Side-chain recognition between a minibinder and a Pseudonocardiales redoxin

The target is a redoxin from Pseudonocardiales, or possibly one domain of it, with the sequence: MTDARVTVLTRVNCSACERAEADVARICDELGVAWSAVDVDGDAELRAEFGDRIPVVMVDGAEHTTWKVDEPALRAALG

The starting design is an 81-residue minibinder with the sequence: GPVTDAEFQRVYEANPARAVYDFLRDHYQRLLRELEAEAARGLSPAERRRRKRAIYRQIGRYFRIVERRWRRELRAARAAQ

Predicted structure:
Amino acid sequence: MTDARVTVLTRVNCSACERAEADVARICDELGVAWSAVDVDGDAELRAEFGDRIPVVMVDGAEHTTWKVDEPALRAALG
Amino acid sequence: GPVTDAEFQRVYEANPARAVYDFLRDHYQRLLRELEAEAARGLSPAERRRRKRAIYRQIGRYFRIVERRWRRELRAARAAQ
């Protein structure tokens, strides 16, 4: 189990991923919640499972959203 | 249905890359919701998986085109600052 409640699954050279990380960082910093980013290409299982649909936001180990950060839903899940 | 190449081209030419990405994302999320509703009414698990993979492959083709332009636009915006 990681210390982060929110994980963003990402890839290098992904503008949508950069946007998602910025949004997650802002929201999590405001709420005092630990978060992290994980590059799917560093893990064959992550690449196989998620590589076609990044960015993916995980909350408490479960898939929360794909392709976007849904700020109201994310705040509700963390609140 | 899926976004046609003609539809994609029209949207691509009329909008910044970020807006094209958002258009594609919203459209294909709707297609995924429609597929799940159809699956609840009686698709086999194998057919559901096949249709889902096809959706991801199709949007992925468009995302790769859009990403190259989006990164170029971001570099240009940073250079102008």

The site on the target has three parts. Loop residues N13 and C14 lead into a helix carrying S15, A16 and R19. Another loop runs from D52 to P55, and strand residues E63, T65 and T66 lead into a loop carrying W67 and K68. The binder meets this surface with its second and third helices, both of which surround target W67 and reach the target helix.

All structures and outcomes described here are predictions from a structural model, and none has been verified by measurement. Each candidate is made from the best design so far and compared with it.

The first candidate carries F63→I, in the binder's third helix, where the phenylalanine rests against target W67. Our model suggests that this mutation enhances recognition of the target, and it is carried forward. The isoleucine only grazes W67, but binder E67 gains a hydrogen bond to the backbone of target A16. A smaller hydrophobic side chain may let the helix settle more favorably.

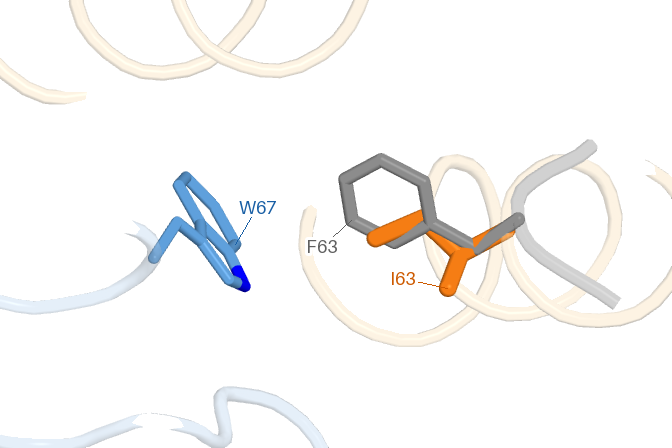
F63→I beside target W67, with the old side chain in gray, the new one in orange and the target in blue. The close-ups each come from a single predicted structure, whose polar contacts are dashed; the text counts only contacts that most of the models share.

Farther along that helix, R71→Q replaces an arginine that touches target N13 and forms a salt bridge with target E18. Once it is made, the binder is expected to grip the target about as tightly as before, so R71 stays. Glutamine keeps the N13 contact and hydrogen-bonds to target S15, perhaps trading one exposed polar interaction for another of similar worth.

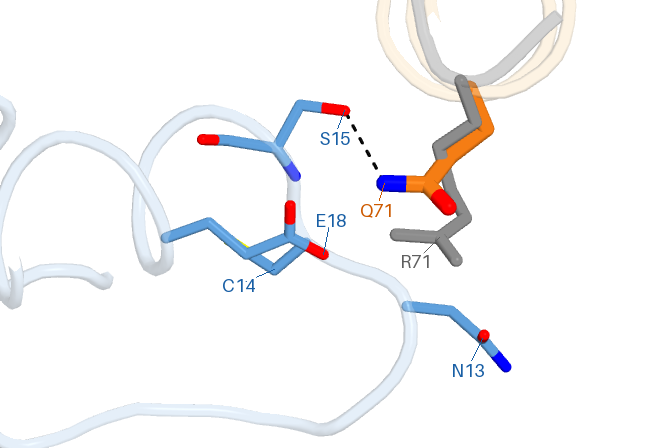
R71→Q with target N13, C14, S15 and E18.

I63→K puts a charge where the isoleucine lightly brushes target W67. Given this mutation, the binder is predicted to bind far worse, and isoleucine is retained. The model finds no reliable placement for the variant, so its contacts are unknown. A plausible cause is the cost of stripping water from a lysine in a largely nonpolar part of the interface.

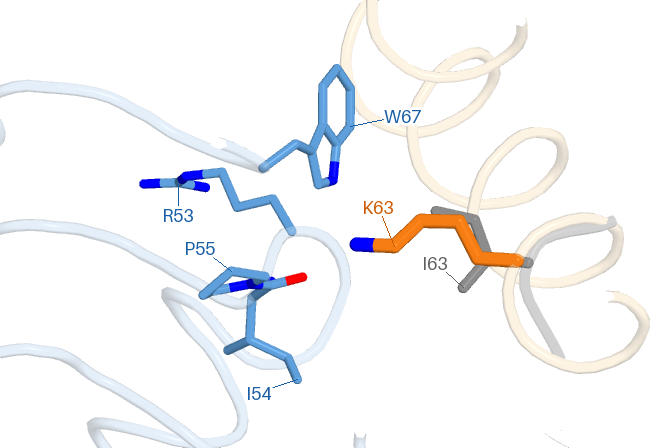
I63→K laid onto the earlier design's pose, with target R53, I54, P55 and W67.

Y56→W enlarges a third-helix ring that lies against target D52, R53 and W67. Following this mutation, the target is expected to be bound far worse than by the best design so far. No dependable arrangement of the complex emerges. The broader indole may simply not fit the space that tyrosine occupies between the two target loops.

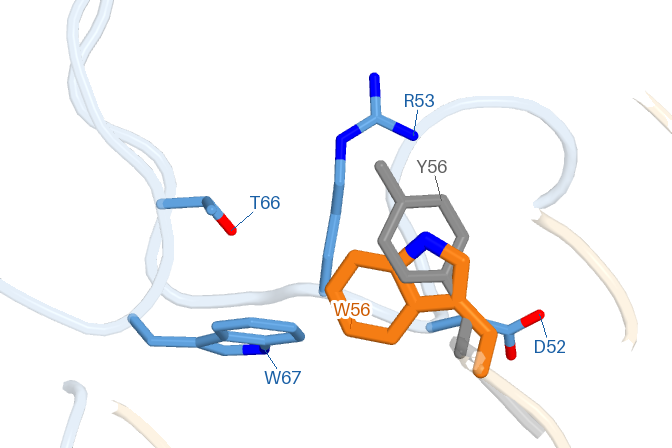
Y56→W superimposed on the earlier design's pose, with target D52, R53, T66 and W67.

W70→T, also in the third helix, replaces a tryptophan that covers target S15, A16 and R19. Against the best design so far, this variant is predicted to be much the weaker binder. It cannot be placed on the target with confidence. Threonine presumably leaves the start of the target helix uncovered, and its branched side chain is also less suited to a helix.

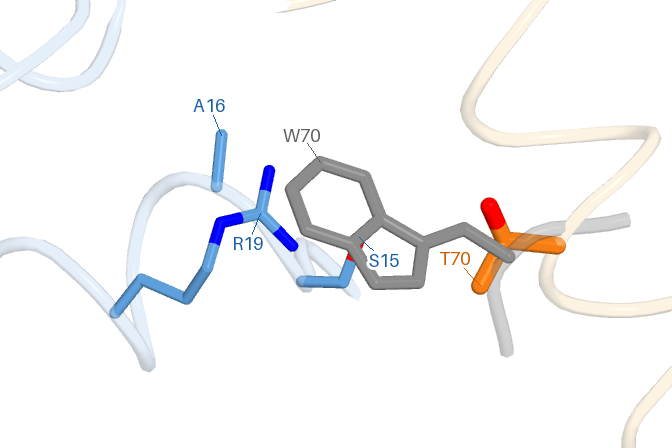
W70→T with target S15, A16 and R19.

In the binder's second helix, Y28→G removes a ring that leans on target W67. Our model suggests that the mutation improves recognition, and it joins I63 in the best design so far. Glycine hardly reaches W67, but binder I63 now sits against that ring and binder R64 pairs with target D52. Binder Q29 loses its contact with W67, and binder R78 its salt bridge with target E18. Since glycine usually destabilizes a helix, the gain may reflect relief of crowding around W67.

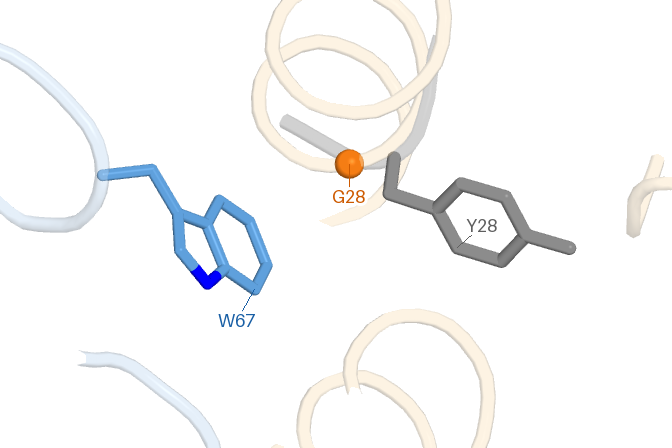
Y28→G beside target W67.

One turn away, R25→A shortens an arginine that touches target W67 and K68 and lies near the positive charge of target R19. With this change, the binder is expected to grip the target more tightly, and the alanine is carried forward. A25 touches only K68, which now forms salt bridges with binder D22 and D26, while binder Y21 meets W67. Binder R64 loses its pairing with target D52, and binder E67 a hydrogen bond to target S15. Removing both bulk and positive charge probably lets the neighboring side chains close in.

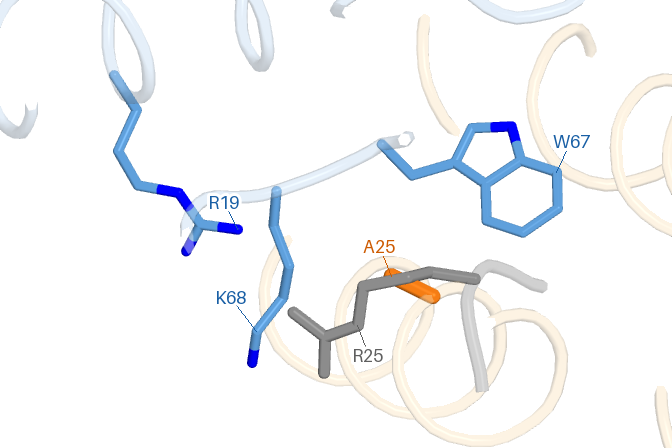
R25→A with target R19, W67 and K68.

A25→Y places a large, uncharged ring where the alanine touches target K68. If given this mutation, the binder is predicted to bind worse, so alanine stays. The tyrosine contacts target W67 and K68, and binder E67 regains its hydrogen bond to target S15. However, binder D26 loses its salt bridge with K68, and binder Q29 its hydrogen bonds to the backbone of target T66 and K68. The ring seems to wedge these polar partners apart.

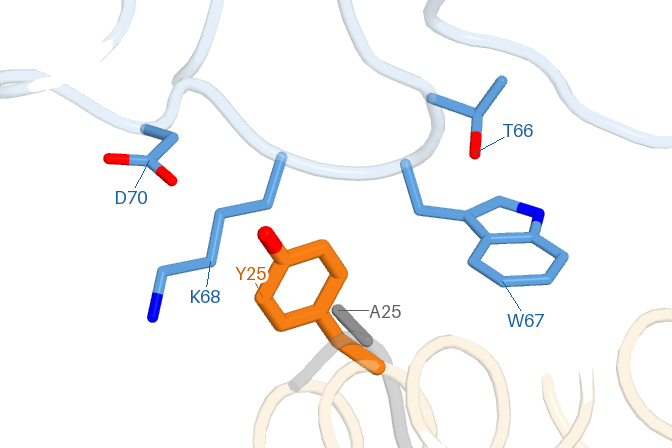
A25→Y with target T66, W67, K68 and D70.

Y56→K replaces a tyrosine that now hydrogen-bonds to target R53 and lies against both R53 and W67. After this mutation, the target is expected to be bound less well, and the tyrosine is kept. Lysine still touches both residues and forms a salt bridge with target E63, while binder R33 pairs with target D70. These gains apparently do not make up for losing the ring and its hydrogen bond and bringing a positive charge near R53.

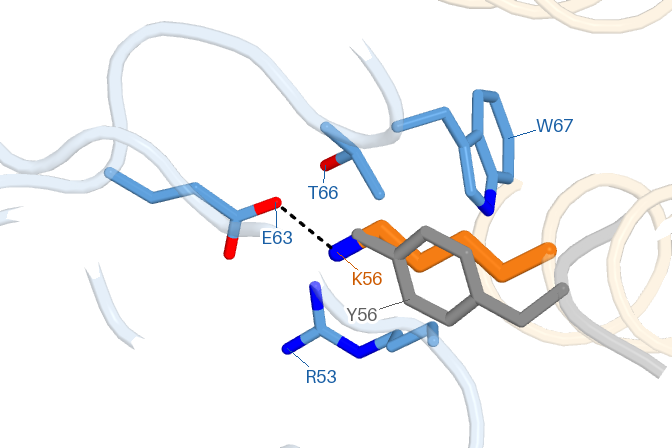
Y56→K with target R53, E63, T66 and W67.

R71→Q is next made in the current background, where the arginine touches only target N13. In the model, this variant is about as good a binder as the best design so far, which remains unchanged. Glutamine gives up the N13 contact and again hydrogen-bonds to target S15, suggesting that neither interaction has much advantage over the other.

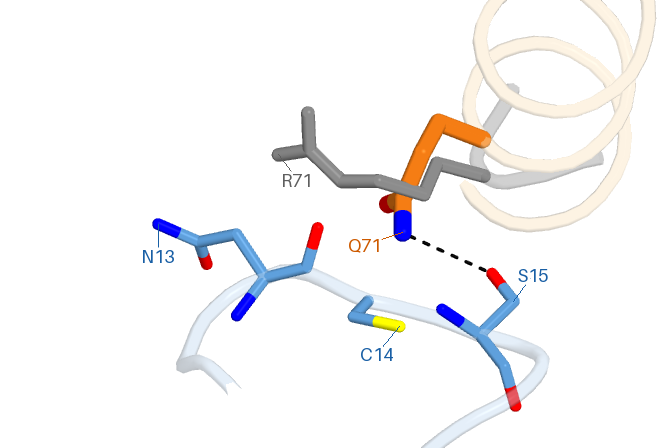
R71→Q with target N13, C14 and S15.

I63→V trims one carbon from the isoleucine nestled against target W67. Our model suggests that recognition is essentially unaffected, and I63 remains. Valine makes only glancing contact with W67, so a compact, nonpolar side chain may matter more here than close contact with the ring.

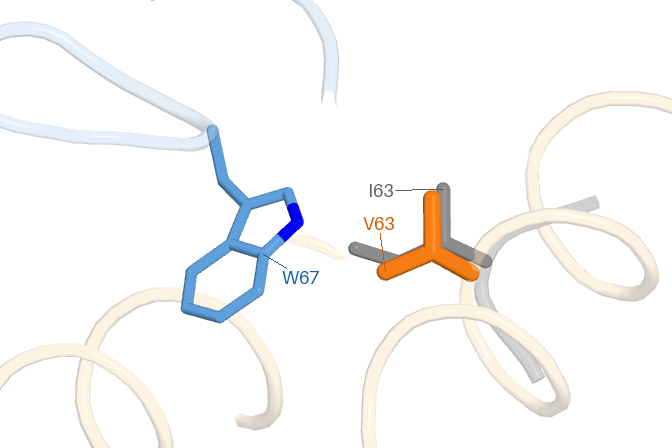
I63→V beside target W67.

Y21→L alters a second-helix tyrosine that spans target A16 and W67 and hydrogen-bonds to the W67 backbone. Once it is made, the binder is predicted to hold the target far more loosely, and the mutation is dropped. Leucine keeps only the A16 contact, although binder Y56 newly touches target D52. The likely reason is that leucine has neither the reach nor the hydroxyl to link the target helix to the W67 loop.

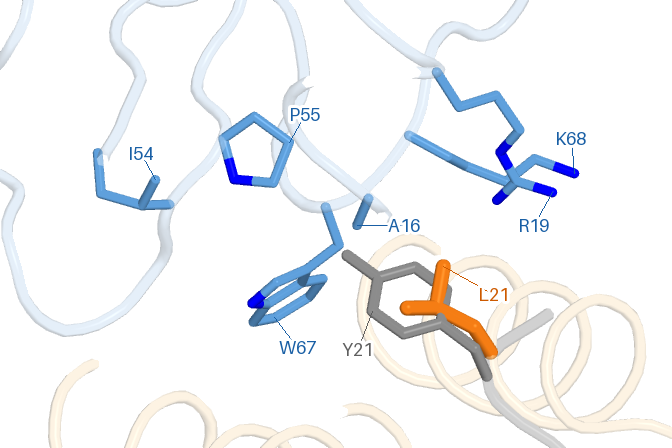
Y21→L with target A16, R19, I54, P55, W67 and K68.

R71→L puts a nonpolar side chain in place of the arginine next to target N13. With this mutation, the binder is expected to bind much as before, so arginine stays. Leucine touches N13 and its backbone hydrogen-bonds to target S15, while binder R75 bonds to N13 and binder R78 pairs with target E18. This edge of the interface appears to allow several equivalent arrangements.

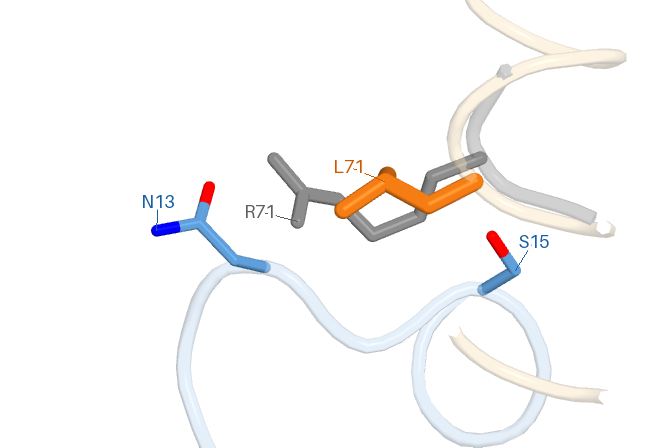
R71→L with target N13 and S15.

Y21→R substitutes a long, charged side chain for the tyrosine that contacts target A16 and W67 and bonds to the latter's backbone. Following this mutation, the target is predicted to be bound far worse. Arginine reaches A16 but not W67, and it sits near the like charge of target R19. Binder A25 gains contact with W67, but binder D22 loses its salt bridge with target K68. As with leucine, the broken link from position 21 to W67 is the probable cause, here compounded by repulsion.

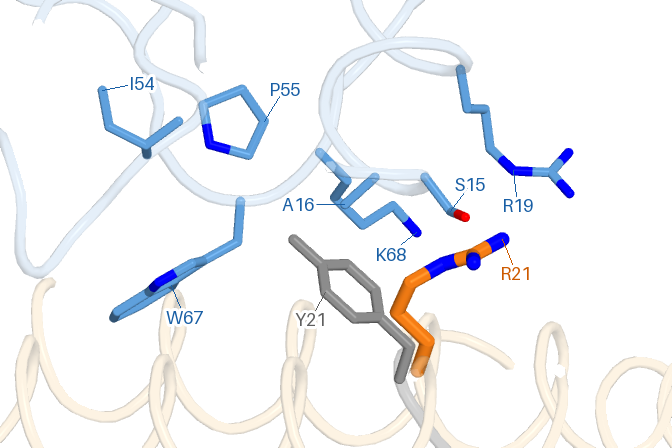
Y21→R among target residues including A16, R19, W67 and K68.

Y56→R exchanges the tyrosine that lies against target R53 and W67 and hydrogen-bonds to R53. Compared with the best design so far, the variant is modelled as a roughly equal binder, and Y56 stays. Arginine leaves W67, lies along R53 despite their like charges, and forms a salt bridge with target E63. Lysine makes that bridge too, so the contacts do not explain their different outcomes. Possibly the flat guanidinium group stacks against R53 much as a ring can.

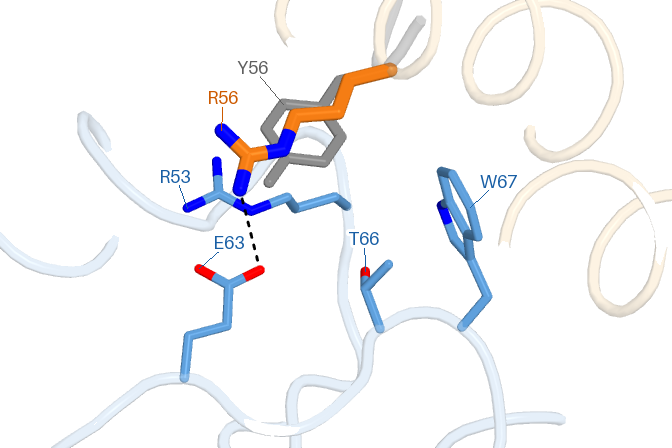
Y56→R with target R53, E63, T66 and W67.

A25→F introduces a wholly nonpolar ring at the alanine beside target K68. Our model suggests that this greatly hinders recognition. Phenylalanine touches target W67 and K68, and new contacts appear elsewhere, including a salt bridge from binder R78 to target E18. Yet, as with tyrosine, binder D26 parts from K68 and binder Q29 from the backbone of target T66 and K68, again pointing to excess bulk. The contacts do not show why phenylalanine fares worse than tyrosine.

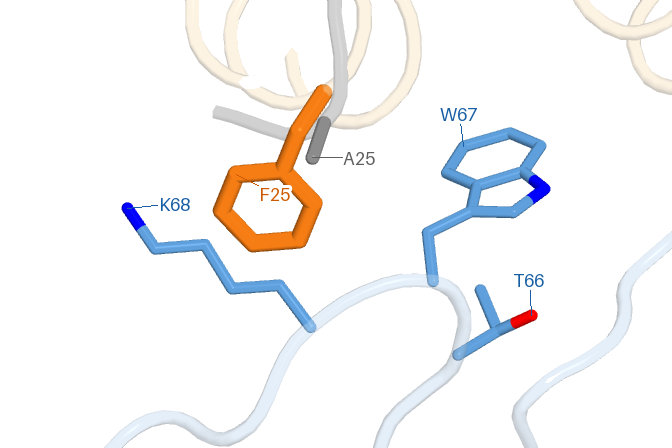
A25→F with target T66, W67 and K68.

A25→L replaces the same methyl group, in contact with target K68, with a branched aliphatic chain. Once this mutation is made, the expected grip on the target is far looser, and alanine is retained. The model offers no trustworthy structure to inspect, but the outcome fits the inference that this position has little room, whatever the side chain's chemistry.

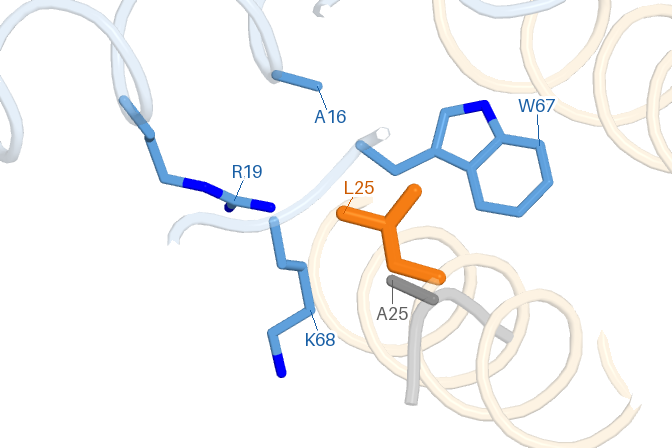
A25→L with target A16, R19, W67 and K68.

W70→H puts a smaller, more polar ring where tryptophan now covers target S15 and A16. Given this mutation, the binder is predicted to bind worse, so W70 stays. Histidine hydrogen-bonds to S15, and binder R18 comes against target R19. Binder E67, however, loses its contact with S15 and its hydrogen bonds to the S15 and A16 backbone. Taken with the threonine result, this suggests that the large ring both covers the target helix and helps position E67.

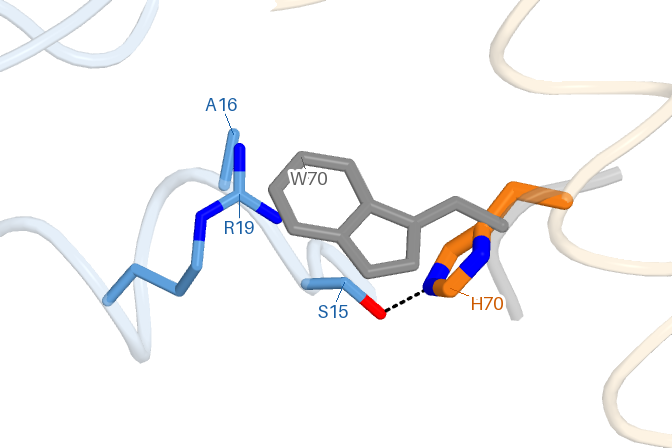
W70→H with target S15, A16 and R19.

E67→D shortens a third-helix glutamate that touches target C14 and S15 and hydrogen-bonds to the backbone of target S15 and A16. Following this mutation, the target is expected to be bound about equally well, and E67 remains. Aspartate keeps only the bond to the S15 backbone, while binder Y56 gains contact with target D52. The first turn of a helix exposes backbone NH groups that suit a carboxylate, and either acid appears able to serve.

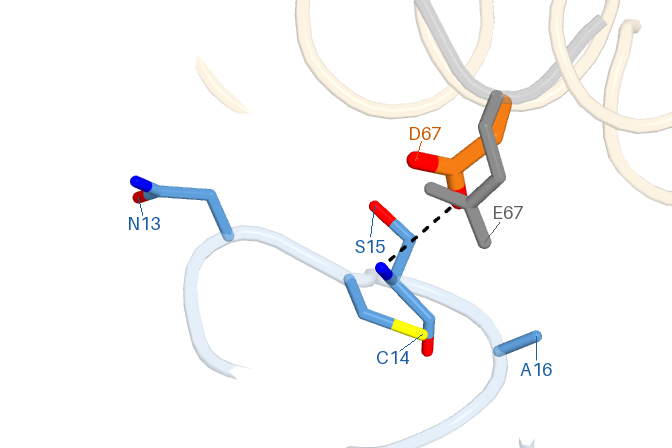
E67→D with target N13, C14, S15 and A16.

The best design overall carries R25→A + Y28→G + F63→I and is predicted to bind far better than the starting design. Its sequence is: GPVTDAEFQRVYEANPARAVYDFLADHGQRLLRELEAEAARGLSPAERRRRKRAIYRQIGRYIRIVERRWRRELRAARAAQ

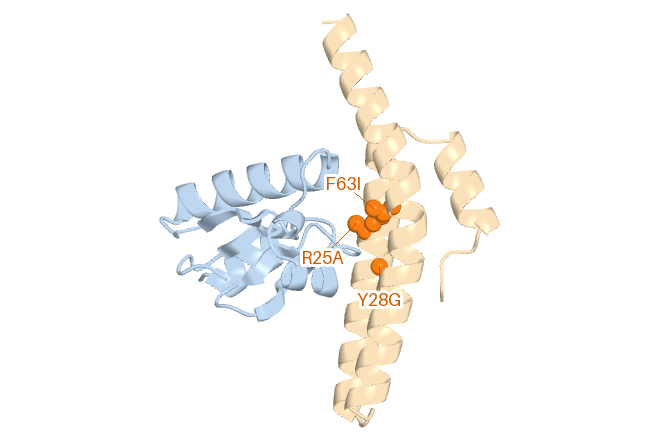
The whole final complex, with the target in pale blue, the binder in pale orange and the side chains that differ from the start as orange spheres.

The predictions favor a binder that encloses target W67 and K68 without crowding them. On the binder, this means alanine at position 25, glycine over tyrosine at 28, and a compact hydrophobic residue, isoleucine or valine, at 63. With that room provided, binder D22 and D26 pair with target K68 and binder Q29 bonds to the adjoining target backbone, while binder L32 and I59 rest against W67. These supporting residues are not themselves varied, so their importance is inferred from the modelled structure.

The model also favors particular rings on the binder: tyrosine at 21 to link target A16 with W67, and tryptophan at 70 to cover the start of the target helix, where either glutamate or aspartate at binder position 67 can meet the backbone. Binder position 56 takes tyrosine or arginine beside target R53, and position 71 accepts arginine, glutamine or leucine alike.

The binder changes that the predictions disfavor are bulk at 25, lysine at 63, tryptophan or lysine at 56, leucine or arginine at 21, and smaller residues at 70. Around target W67 in particular, extra contact appears to be a poor trade when it displaces the salt bridges and backbone hydrogen bonds nearby.